Mutating a minibinder against a NarL/FixJ family response regulator

The target, a DNA-binding response regulator from Actinomycetes: MIRVVIADDQVAVRTGLSLILDGAPDIDVVAEAGDGNEAVALARDLRPDVLVMDIRMPRKDGITATRELAGVTDVLIMTTFDLDEYVFGALHAGAAGFLLKSADSDALLQAVRTVARGEGMISPSVTRRLIRSFAERAPPARRRTAWTP

The starting binder, 83 residues long: EEITLDDLLKGLRPELSPEEARRILKRPGGKRWRAEAEGESFVILRAPAPEDEDEDFDDLILYRRVGDDPDDLTPLYRRRIEN

The site combines a greasy target surface (Phe88, Leu91, Ile131, Phe134, Ala135), an exposed backbone stretch from Gly120 to Ile122, and polar neighbors including His92, Arg128 and Arg137. All structures here are predicted, and every outcome comes from scoring their interfaces, with nothing measured. Mutations are always in the binder, and each mutant is built on and compared with the best design so far.

What does Leu12Met+Glu15Asp do, given that loop residue Leu12 rests on target Phe134 and Ala135 and Glu15 grazes target Pro139? The mutant is predicted to bind far worse. Met12 also reaches target Ile131, but binder Leu9 loses that contact and Asp15 has no steady partner. Flexible methionine may disturb the packing.

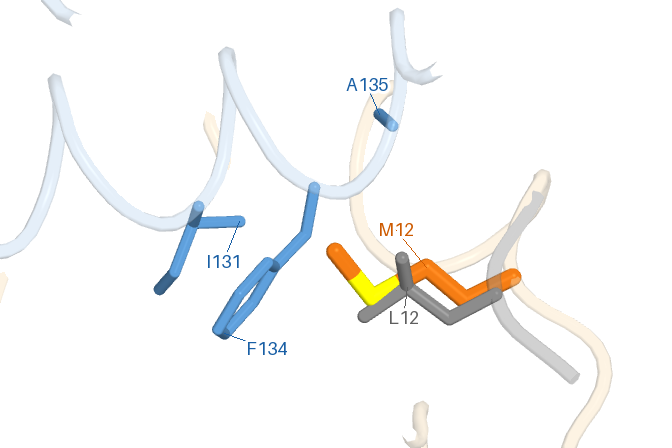
Leu12Met beside target Ile131, Phe134 and Ala135, with the old side chain gray, the new one orange and target residues blue. Each close-up shows one of several predicted models, with close polar atoms joined by dashes; the text counts only contacts that most of the models share.

How does Trp33Gln+Arg46Tyr+Leu62Tyr fare? Trp33 lies against target Leu91 and Gly120 to Ile122, Arg46 hydrogen-bonds to the backbone of target His92, and Leu62 touches target Phe134. Predicted binding is far worse, and no reliable complex emerges. Losing tryptophan's broad ring is a plausible cause, though either tyrosine could contribute.

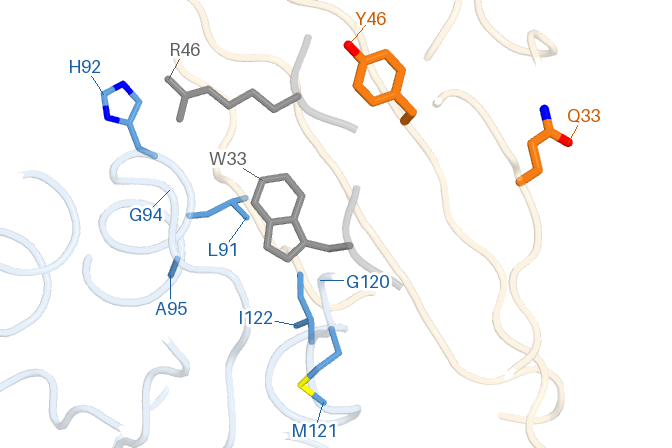
Trp33Gln and Arg46Tyr overlaid on the earlier design's pose, near target Leu91, His92 and Met121.

What about Leu12Ile+Arg79His, where strand residue Arg79 touches target Phe88 and sits near the like charge of target Arg137? It is predicted to bind worse. His79 meets target Phe88, Phe134 and Arg137, but Ile12 loses its hold on Phe134 and Ala135. Isoleucine's early branching may fit this spot poorly.

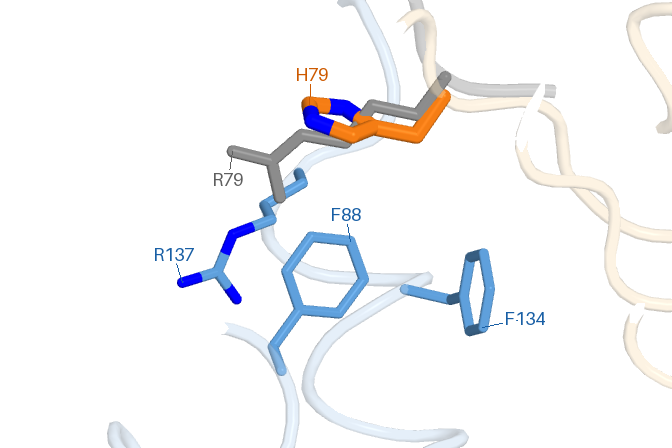
Arg79His with target Phe88, Phe134 and Arg137.

Gly11, in the first helix, just brushes target Ala138, and Arg46 bonds to target His92's backbone, so what follows from Gly11Arg+Arg46Leu? This mutant is predicted to bind better and becomes the best design so far. Arg11 leans on target Ala135 and Leu46 on His92. Both add packing, and arginine suits a helix better than glycine, so either may be responsible.

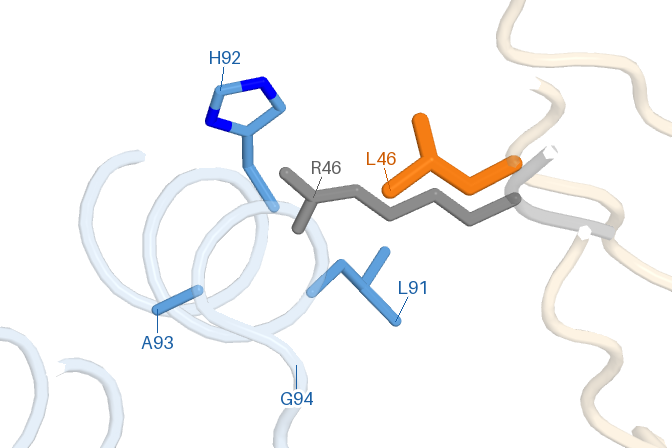
Arg46Leu near target Leu91, His92 and Gly94.

What happens with Leu5Val+Ala37Asn+Ile44Ala, at residues touching target Ile131, Thr127 and Ile122, respectively? Binding is predicted to be much worse. Asn37 gains a hydrogen bond to target Pro124's backbone, but Val5 trades Ile131 for target Arg128 and Ala44 hardly reaches Ile122. The lost hydrophobic bulk probably outweighs the new bond.

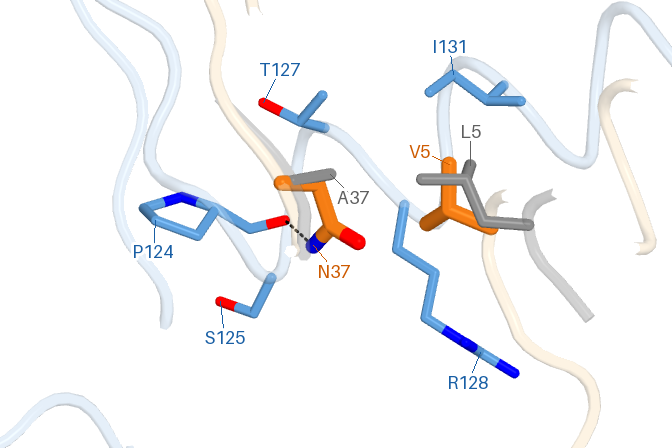
Ala37Asn and Leu5Val with target Pro124, Thr127, Arg128 and Ile131.

Where does Leu12Asp+Ala37Leu+Leu46Ile lead, starting from contacts with target Phe134 and Ala135, Thr127, and His92? It is predicted to bind far worse. Leu37 and Ile46 broaden their contacts, but Asp12 makes no lasting one, and binder Leu5 and Leu9 leave target Ile131. A carboxylate is likely ill suited to that greasy patch.

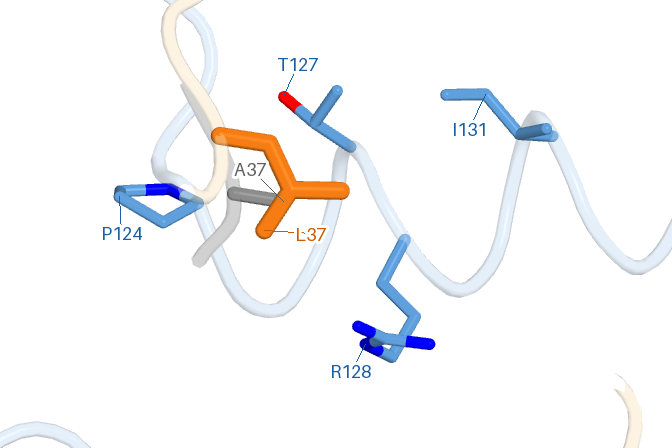
Ala37Leu with target Pro124, Thr127 and Arg128.

How about Ile3Gln+Arg23Ala+Arg34Asn+Ile81Thr? Ile3 bonds through its backbone to target Arg128, Arg23 has no regular partner, Arg34 pairs with the backbone of target Gly120 and Ile122, and Ile81 touches target Phe88 and His92. Predicted binding is better, and all four mutations are kept. The backbone bonds persist, Thr81 hydrogen-bonds to His92, and binder Lys31 and Trp33 gain target Gly94 and Phe98, respectively. The fit may be snugger, but no single mutation can be credited.

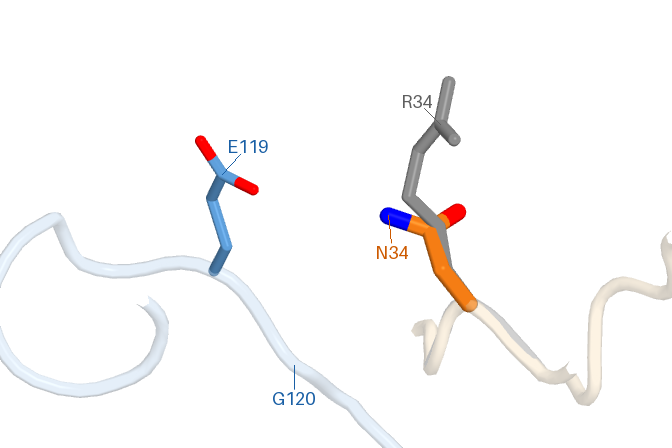
Arg34Asn beside target Glu119 and Gly120.

What comes of Gln3Ile+Leu12Asp+Asn34His+Leu46Arg, which alters both of those backbone-bonding residues and the leucines on target Phe134 and His92? The mutant is predicted to bind much worse. His34 keeps the pairing and Arg46 bonds to the target backbone, but the binder shifts, and Ile3 and Asp12 lose contact. Aspartate at 12 is again a suspect.

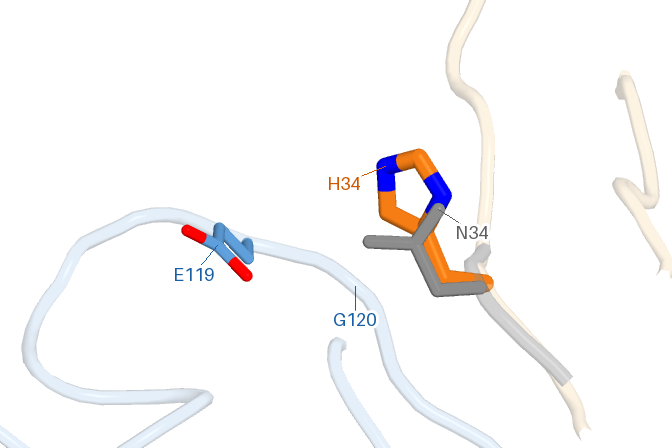
Asn34His beside target Glu119 and Gly120.

Arg11 touches target Ala135, Arg32 skims target Gly120 and Ala35 sits on target Thr127, so how does Arg11Lys+Arg32Tyr+Ala35Ser do? It is predicted to bind worse. Lys11 and Tyr32 keep similar contacts, while Ser35 adds hydrogen bonds to Thr127 and target Ile122's backbone. The contacts do not explain the decline.

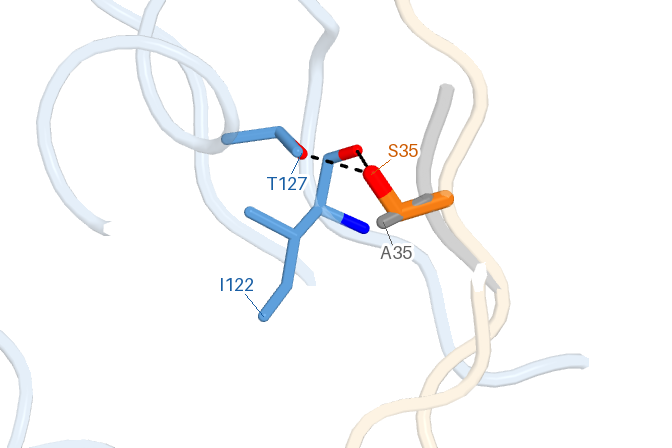
Ala35Ser with target Ile122 and Thr127.

What is the effect of Arg11Asn+Asn34Phe+Leu46Ile+Thr81Ile, given Arg11 on target Ala135, Asn34 in the backbone pairing, and Leu46 and Thr81 at target His92? Far worse binding is predicted. The pairing survives, but Asn11 scarcely reaches Ala135, Ile81 cannot make threonine's hydrogen bond, and binder Trp33 loses target Phe98 and Met121. These losses probably add up.

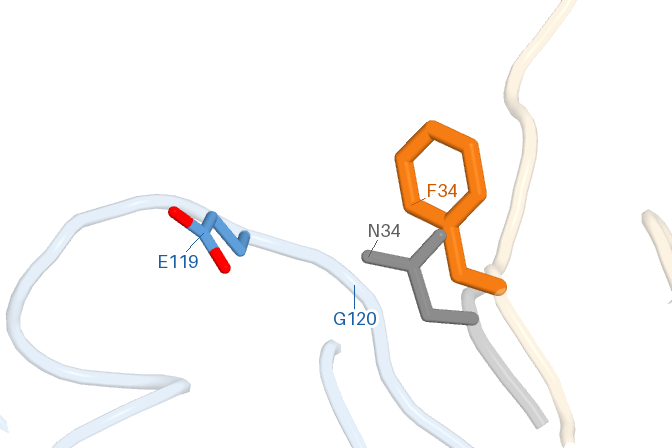
Asn34Phe beside target Glu119 and Gly120.

And Leu8Ile+Leu46Ala+Arg79Gln, where helical Leu8 lies on target Arg132 and Ala135, Leu46 on target His92, and Arg79 near target Arg137? This is predicted to bind much worse. Ile8 swaps Ala135 for target Ile131, Ala46 falls out of contact, and Gln79 only grazes the target. Lost packing seems to outweigh any relief of charge repulsion.

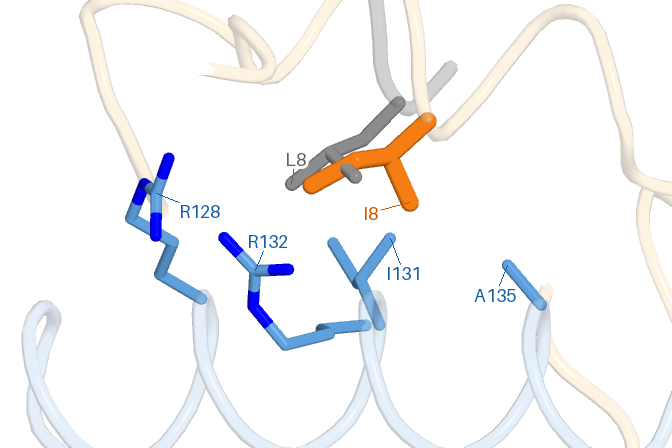
Leu8Ile with target Ile131, Arg132 and Ala135.

What results from Glu36Asp+Glu38Leu+Leu46Gln+Phe57Leu? Glu36 skirts the target around Ser123, Glu38 forms a salt bridge with target Arg128, Leu46 touches target His92, and Phe57 has no steady contact. Predicted binding is far worse. Gln46 still meets His92 and bonds to its backbone, but uncharged Leu38 gives up the salt bridge, a likely contributor.

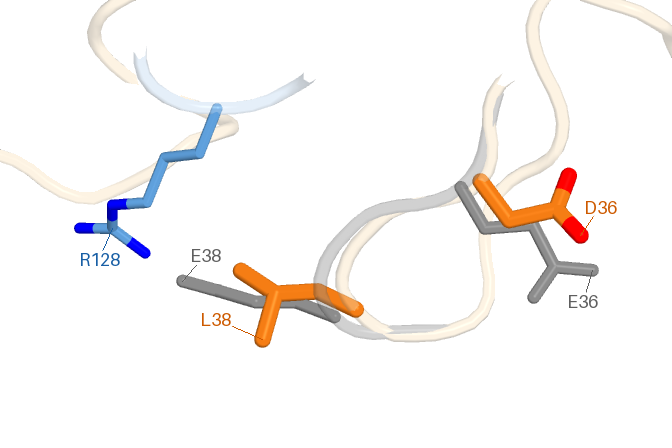
Glu36Asp and Glu38Leu with target Arg128.

How does Leu8His+Phe42Arg turn out, with Leu8 on target Arg132 and Ala135 and strand residue Phe42 on target Ile131? It is predicted to bind far worse, with no dependable placement on the target. Polar replacements probably spoil the hydrophobic cluster, and Arg42 brings positive charge toward an arginine-rich helix.

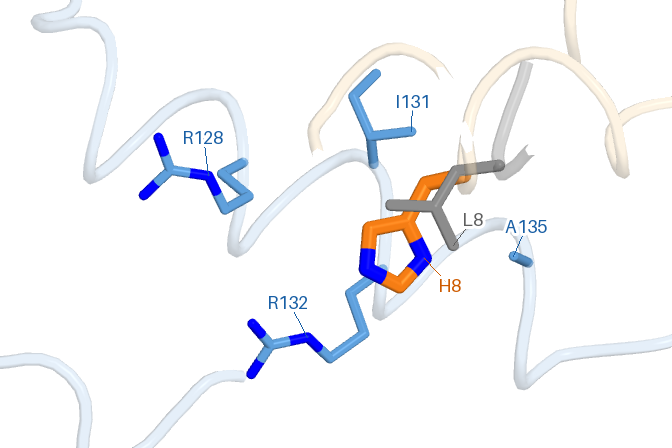
Leu8His with target Ile131, Arg132 and Ala135.

What does Ala37Gly+Ile44Pro+Arg79Glu+Arg80Val do? Ala37 touches target Thr127, Ile44 touches target Ile122, Arg79 is near target Arg137, and Arg80 has no stable partner. Binding is predicted to be much worse, and the pose is uncertain. Proline lacks the backbone NH used in strand pairing and may disrupt the binder's sheet.

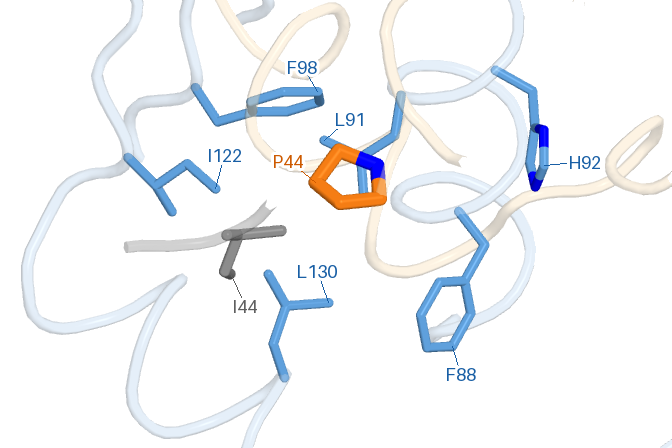
Ile44Pro overlaid on the earlier design's pose, near target Leu91, Ile122 and Leu130.

What about Glu40Gln+Ile61Val+Arg79Glu, where only Arg79, close to target Arg137, is regularly at the interface? The mutant is predicted to bind better and is carried forward. Glu79 forms a salt bridge with Arg137, while Gln40 and Val61 still lack steady contacts. Turning repulsion into attraction is the likeliest reason, though it is not tested alone. The previous mutant's other changes presumably masked it.

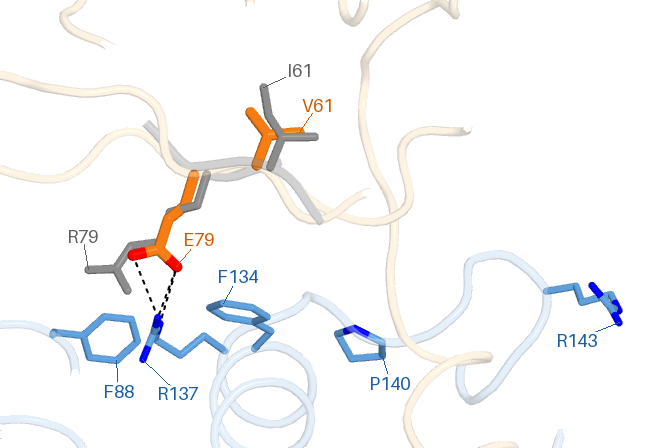
Arg79Glu and Ile61Val with target Phe88, Phe134 and Arg137.

How does Ser17Thr+Thr74Glu+Glu82Arg compare, when Glu82 brushes target His92 and the others make no lasting contact? Predicted binding is about the same, so the best design so far stands. Contacts are unchanged, suggesting these peripheral positions tolerate substitution.

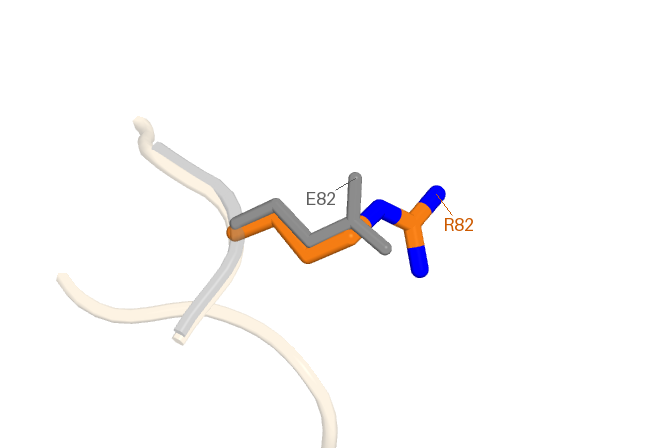
Glu82Arg, with no target residue close enough to draw.

What happens with Gln3Leu+Glu82Arg, given Gln3's backbone bond to target Arg128 and Glu82's glancing contact with target His92? It too is predicted to bind about as well, and is not kept. Leu3 retains the bond, probably because it needs no particular side chain.

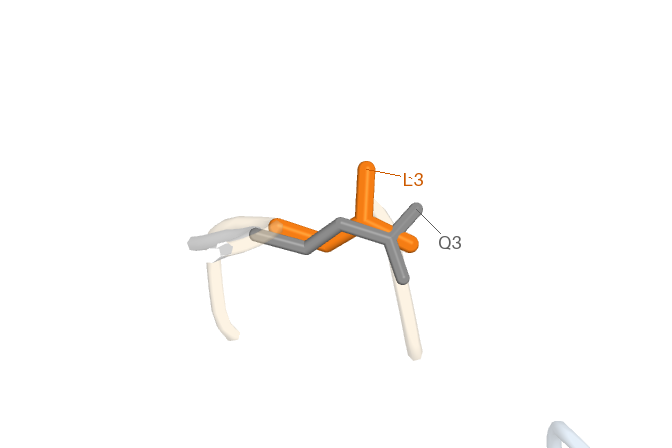
Gln3Leu, with no target residue near enough to show.

The best design overall carries Ile3Gln+Gly11Arg+Arg23Ala+Arg34Asn+Glu40Gln+Arg46Leu+Ile61Val+Arg79Glu+Ile81Thr. It is predicted to bind far better than the start, with a confidently modelled interface.

Its sequence: EEQTLDDLLKRLRPELSPEEARAILKRPGGKRWNAEAEGQSFVILLAPAPEDEDEDFDDLVLYRRVGDDPDDLTPLYRERTEN

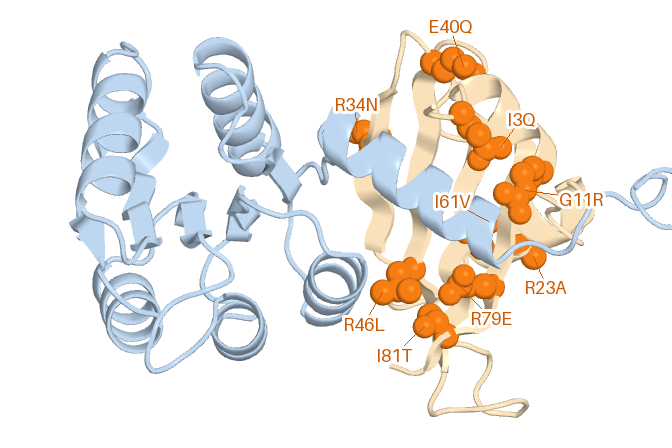
The whole final complex, target pale blue and binder pale orange, with side chains that differ from the start as orange spheres.

The predictions favor a hydrophobic center: binder leucines 5, 8, 9 and 12, with Phe42, Leu60, Leu62 and Tyr77, covering target Ile131, Phe134 and Ala135. Alongside, binder Trp33 spreads over target Leu91, Phe98 and Met121, Ile44 meets target Ile122, and position 34 pairs backbone to backbone with the target. Small alanines at binder 35 and 37 face target Thr127, and Leu46 and Thr81 meet target His92. At the rim, the predictions favor Arg11 against target Ala135 and acidic side chains at binder 38 and 79, opposite target Arg128 and Arg137.

They disfavor shrinking or charging the hydrophobic residues, replacing Trp33, putting proline in a strand, and even mild substitutions of Leu8, Leu12 or Leu46. Extra hydrogen bonds do not guarantee better predicted binding. Because every mutant combines mutations, these preferences for individual positions remain inferences.